Mutating a nanobody against a sigma-70 region 2 domain

A histidine sits on one of the target's helices, and all three binding loops of the nanobody reach it. It belongs to an RNA polymerase sigma-70 region 2 domain-containing protein from Exiguobacterium, and the site around it mixes greasy side chains with positively charged ones.

Target sequence: MRTDTELFKQIELKNKQALEALYDRYEKSLYLFLTRMLNDENRVQLTLRQIFQDVWTSPNQYPSIHGYLIKAVKQVRSQREPIH

Starting nanobody, 126 residues: QVQLVESGGGLVQPGGSLRLSCAASGFTLETFIDGSMGWFRQAPGQGLEAVAAIILSDGTTYYADSVKGRFTISRDNSKNTLYLQMNSLRAEDTAVYYCAALGRGPSGSDTAIFYWGQGTLVTVSS

All structures and binding effects here are computed rather than measured, so they may be mistaken. Numbering runs sequentially along each chain, not by an antibody scheme.

That histidine is H66, and it meets the binder's S36 in CDR1, I55 in CDR2 and L102 in CDR3. CDR3 also lies along target R25 and Y26, while the framework covers target F33, R36 and M37. Each design below mutates the best one so far, which we call the template.

Design 1. A112S, in CDR3, is predicted to be affinity-neutral. The alanine rests against target R25 and Y26, with a backbone-to-backbone hydrogen bond to R25. Serine keeps that bond and adds others to target S29 and the R25 backbone. Elsewhere, a salt bridge between binder D65 and target K74 disappears, which may offset the gain. The template stays as it is.

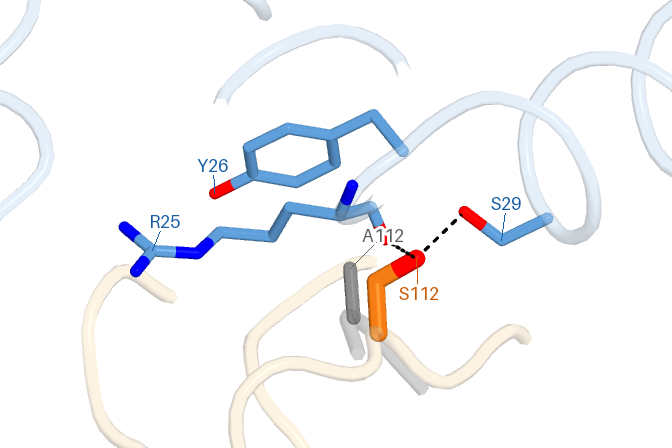
A112S beside target R25, Y26 and S29, with the old side chain in gray, the new one in orange and target residues in blue. The close-ups each come from a single predicted structure, whose polar contacts are dashed; the discussion ignores those that don't recur across predictions.

Design 2. The binder bearing S36D in CDR1 and D110S in CDR3 is expected to stick less well than the template. Beforehand, S36 hydrogen-bonds to target H66 and D110 touches target M1. The mutant cannot be placed reliably on the target, so its contacts are unknown, and this design alone cannot say which mutation is responsible. Neither is kept.

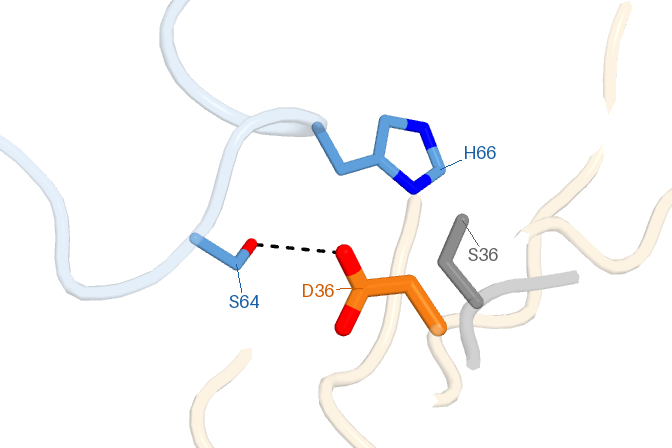
S36D with target S64 and H66.

Design 3. With R104L in CDR3, the binder is predicted to be on par with the template. The arginine touches target M1 and R25, putting two positive charges close together. Leucine keeps the R25 contact without the repulsion but loses M1, and binder D110 gains a salt bridge to R25. The tidier electrostatics bring no clear benefit, so R104 stays.

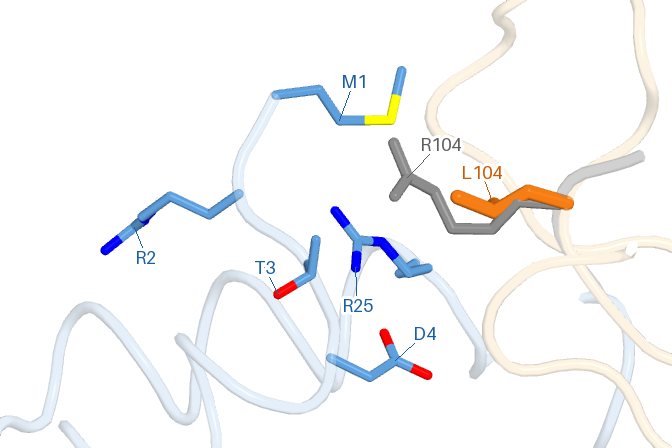
R104L with target M1, D4 and R25.

Design 4. The computed effect of D110R on affinity is neutral. The aspartate lies against target M1, while the arginine finds no lasting partner. Since even a charge reversal is tolerated, the M1 contact seems to matter little in this template, which remains unchanged.

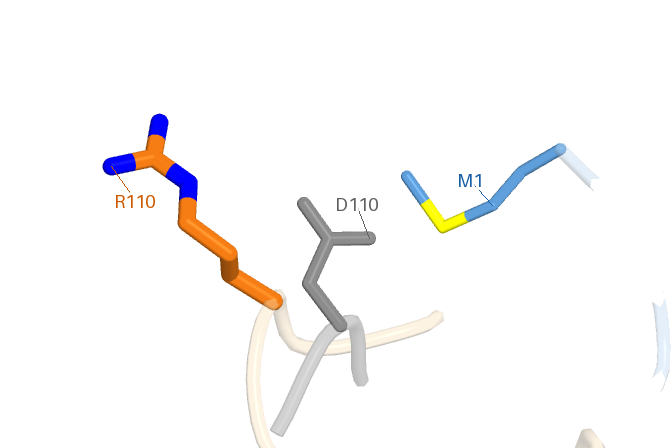
D110R with target M1.

Design 5. A binder carrying A112L is predicted to hold the target far more weakly than the template does. Alanine fits against target R25 and Y26, but with leucine no dependable binding arrangement emerges. The two backbones are close enough here to hydrogen-bond, so there is probably room for alanine or serine and little more. The mutation is dropped.

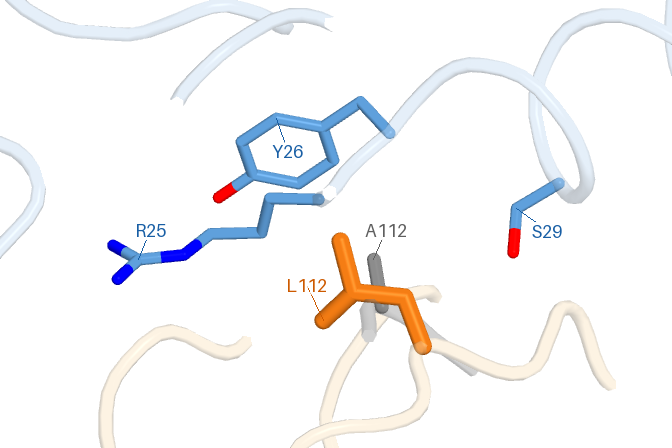
A112L with target R25, Y26 and S29.

Design 6. S36D on its own gives a poorer predicted binder than the template. As in design 2, the complex is too uncertain to show what replaces the serine's hydrogen bond to target H66, and S36D is evidently enough to cause a loss without D110S. Aspartate can pair with histidine, but a larger, charged group may be hard to bury where a hydroxyl fits. S36 stays.

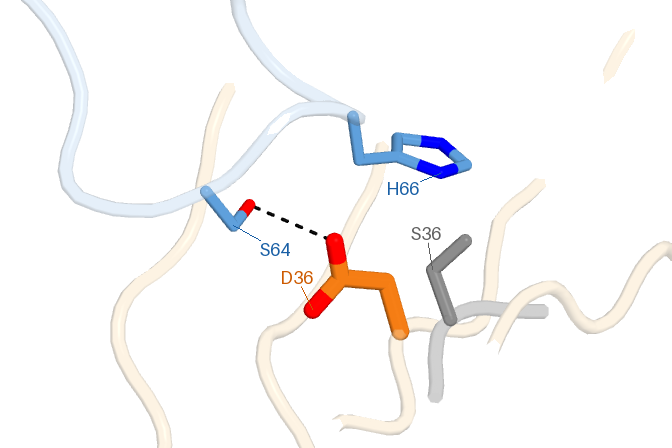
S36D near target S64 and H66.

Design 7. G105L, in CDR3, is predicted to be strongly affinity-enhancing. Neither glycine nor leucine makes a lasting contact with the target, so direct contacts do not explain the result. The gains appear elsewhere: binder F40 reaches target M37, and salt bridges form from binder E49 to target R77 and from binder D110 to target R25. Replacing a flexible glycine may steady the loop in a shape that seats the whole nanobody better. This design becomes the template.

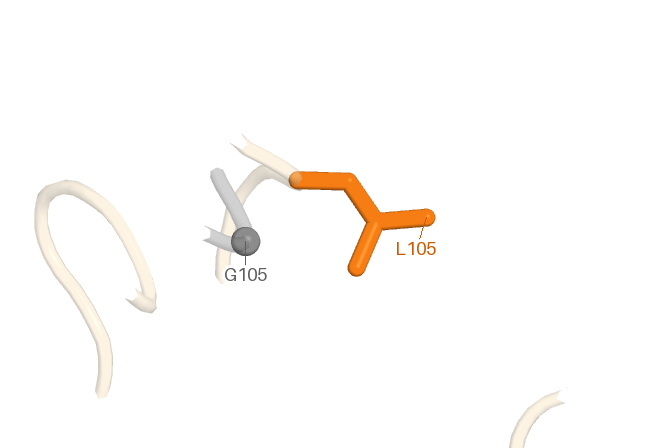
G105L, with no target residue close enough to draw.

Design 8. The binder bearing R104W is expected to stick less well than the new template. Arginine lies against target R25 despite their like charges, and tryptophan keeps that contact while adding target M1. The contacts offer no clear reason for the loss. Leucine is tolerated here in the earlier template, so the bulky, rigid ring may be the trouble. R104 stays.

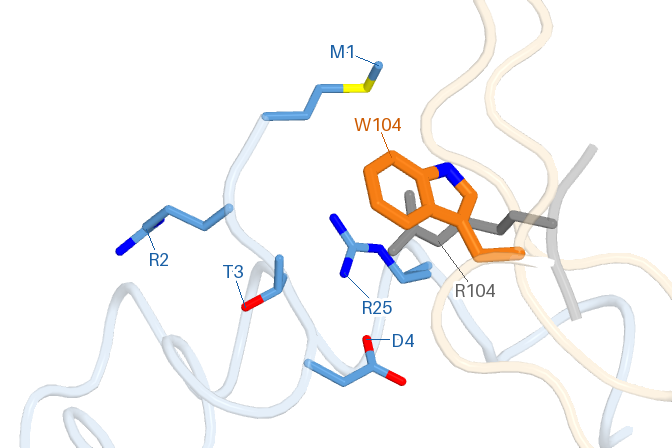
R104W with target M1, D4 and R25.

Design 9. D110Q and A112W together make a far poorer predicted binder. In the template, D110 touches target M1 and forms a salt bridge with R25, while A112 sits against R25 and Y26. The mutant has no trustworthy placement. Crowding by tryptophan would fit the A112L result, but the loss of the D110 charge could also contribute. Both mutations are discarded.

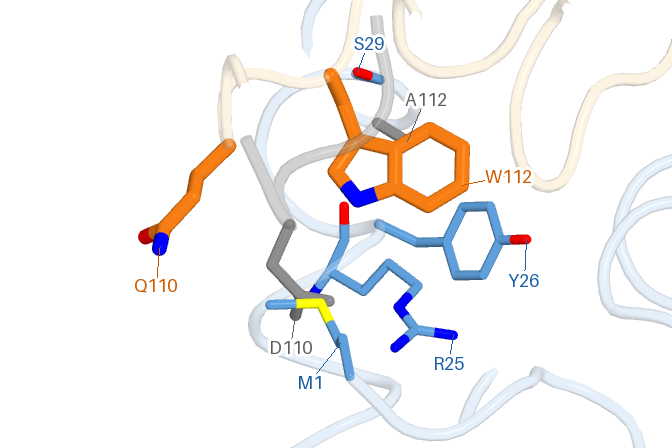
A112W and D110Q with target M1, R25, Y26 and S29.

Design 10. The pairing of Y62H in CDR2 with D110S is computed to reduce affinity. The binder's tyrosine only grazes the target's own Y62 and G67, and histidine similarly brushes target Y62 and I70. S110 still touches target M1, but has a backbone hydrogen bond to R25 in place of the salt bridge. Binder A112 gains a backbone hydrogen bond to target S29, while binder F114 loses target L32. The lost salt bridge is a plausible cause, though the two mutations cannot be separated. Neither is kept.

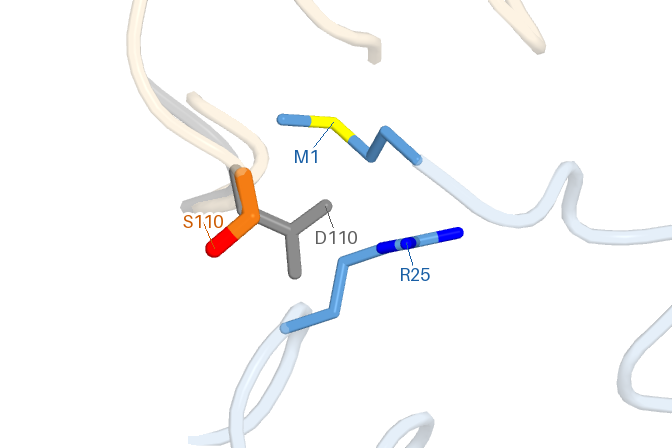
D110S with target M1 and R25.

Design 11. A binder carrying T111D and A112W, both in CDR3, is predicted to stick far less well than the template. T111 only skims target R25, whereas A112 is held to its backbone, and the mutant's contacts cannot be read with confidence. A112W is common to this design and design 9, which makes it the likelier cause, although it is not tested alone. The template is unchanged.

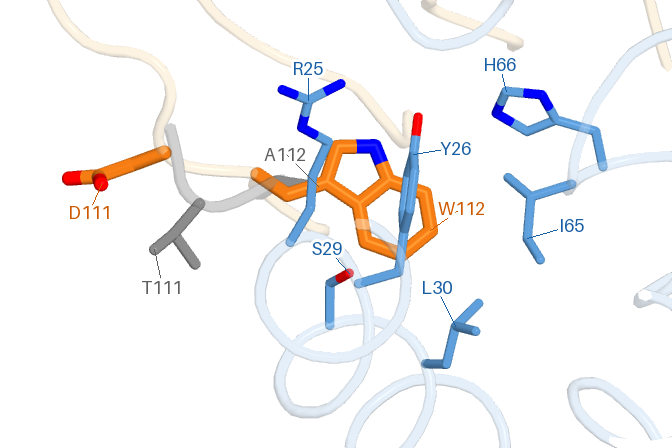
A112W and T111D laid onto the template's pose, with target R25, Y26, S29 and H66.

Design 12. A112D yields a far poorer predicted binder than the template. Alanine's close fit against target R25 and Y26 again gives way to an uncertain complex. A negative charge near an arginine might look attractive, but aspartate fares as badly as leucine, suggesting that size matters more than polarity here. The mutation is dropped.

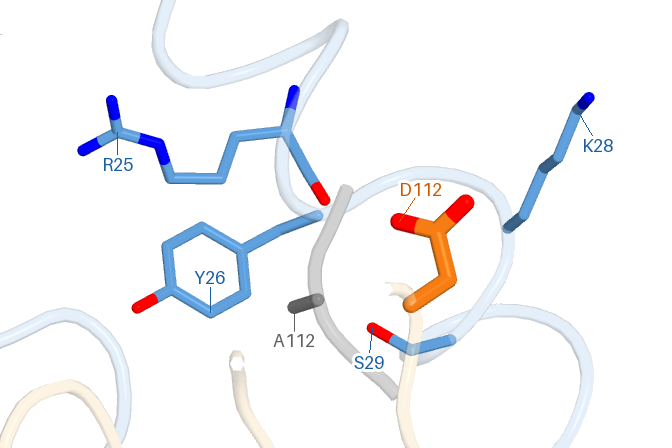
A112D laid onto the template's pose, with target R25, Y26, K28 and S29.

Design 13. A112S with F114V, both in CDR3, is predicted to enhance affinity greatly. Serine preserves alanine's contacts with target R25 and Y26 and adds a hydrogen bond to S29. Valine touches target S29, L32 and F33 just as phenylalanine does, and its smaller size may let the loop settle more comfortably on the helix. A112S alone is neutral in design 1, which points toward F114V or the combination, but that comparison uses a different template. Both mutations join G105L in the template.

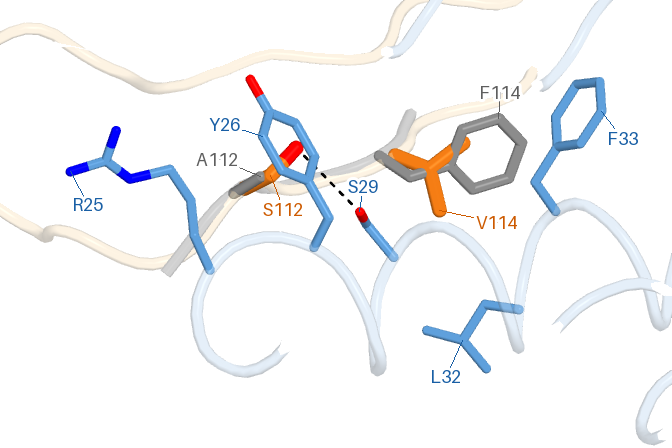
A112S and F114V with target R25, Y26, S29, L32 and F33.

Design 14. The binder bearing T111Q is expected to stick about as well as the template. Threonine brushes target R25, and the longer glutamine also reaches D24 and K28, but only lightly. Such glancing contacts seem to add little, and T111 stays.

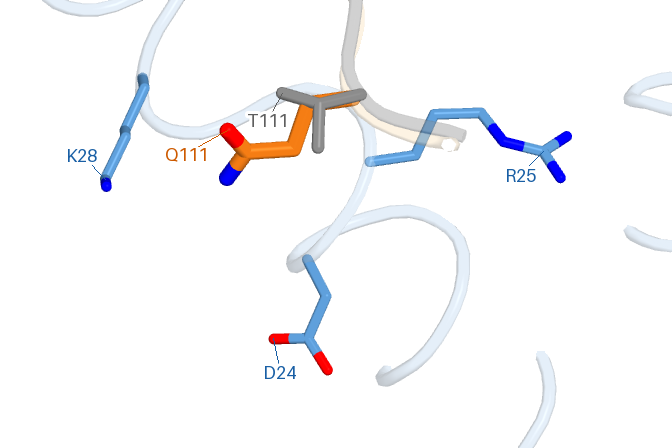
T111Q with target D24, R25 and K28.

Design 15. L102F, in CDR3, makes a poorer predicted binder. Leucine nestles against target Y26 and H66. Phenylalanine keeps H66, loses Y26 and spreads onto target S29, L30, F33 and L69. Touching more of the target need not mean fitting it better: the ring may crowd the space between the helices, or the Y26 contact may be especially useful. L102 stays.

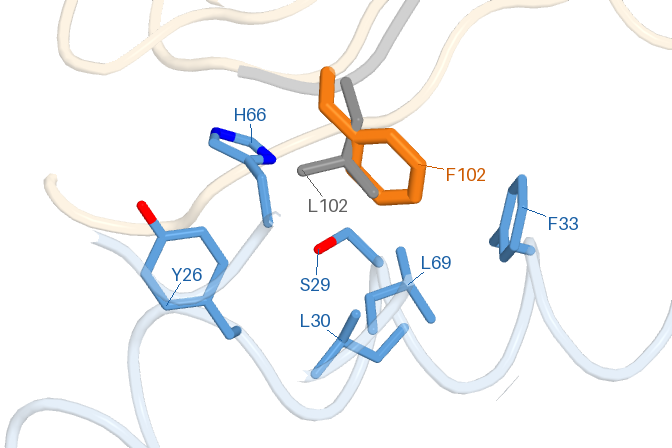
L102F with target Y26, S29, L30, F33, H66 and L69.

Design 16. D34E in CDR1 with V114L in CDR3 is computed to be affinity-neutral. Like aspartate, E34 lies near the like-charged target D4 and makes a backbone hydrogen bond to H66. It adds a hydrogen bond to the D4 backbone and a salt bridge to target R25. Meanwhile, L114 keeps target L32 and F33 but loses S29, and binder S112 loses its hydrogen bond to S29. Gains and losses may cancel, and neither mutation is kept.

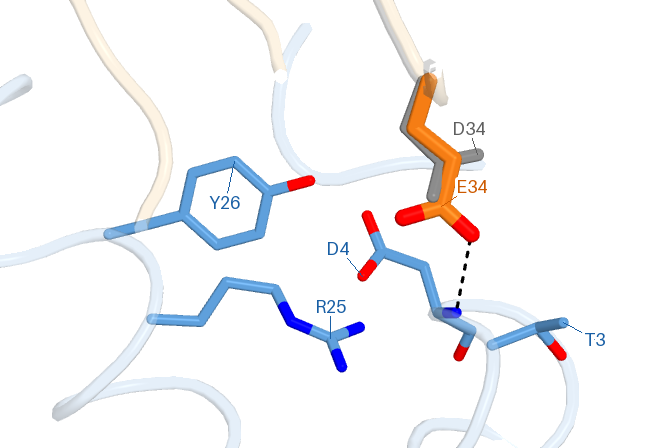
D34E with target T3, D4, R25 and Y26.

Design 17. A binder carrying D34R is predicted to hold the target far more weakly than the template does. D34 sits against target D4, so a positive charge might seem a natural partner, yet the mutant has no reliable binding geometry to inspect. Glutamate here can reach target R25, so arginine may be repelled by that residue, or may simply be too large. D34 stays.

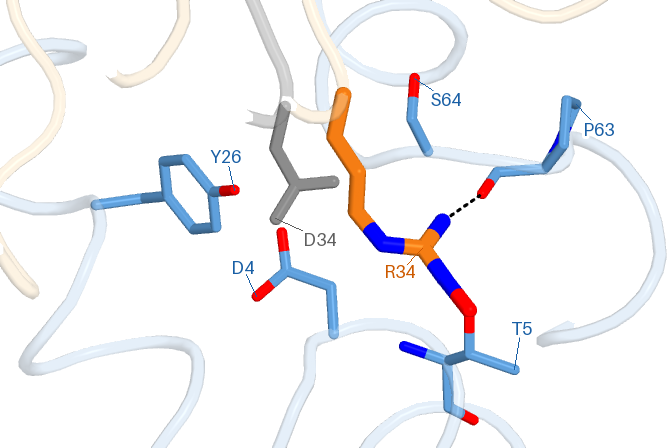
D34R with target D4, T5, Y26, P63 and S64.

The best overall is design 13, which carries G105L, A112S and F114V. It is predicted to bind far better than the starting nanobody, and its interface is modelled with confidence.

Final sequence: QVQLVESGGGLVQPGGSLRLSCAASGFTLETFIDGSMGWFRQAPGQGLEAVAAIILSDGTTYYADSVKGRFTISRDNSKNTLYLQMNSLRAEDTAVYYCAALGRLPSGSDTSIVYWGQGTLVTVSS

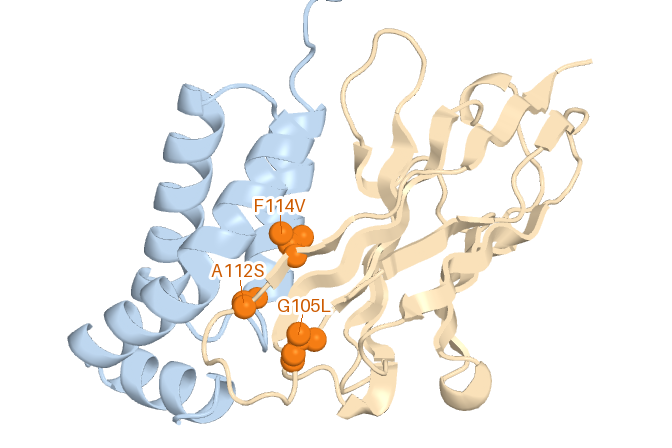
The final complex, with the target in pale blue, the binder in pale orange and the G105L, A112S and F114V side chains as orange spheres.

So what does this target want? Around its H66, the predictions favor a small, neutral serine at binder position 36 and leucine rather than phenylalanine at 102, alongside I55. Along target R25, Y26 and S29, they favor a very small residue at 112 that lets the backbones meet, with the best result from serine paired with valine at 114. They also favor leucine over glycine at 105, apparently through an indirect effect. An acid at 110 supplies a salt bridge to target R25, and the unmutated framework residues F40, L48 and W116 provide hydrophobic cover for target F33, R36 and M37.

The predictions argue against anything larger than serine at binder position 112, aspartate at 36, bulky aromatics at 102 and 104, and arginine in place of the acid at 34. On this surface, they suggest checking that a side chain fits before trying to match a nearby charge.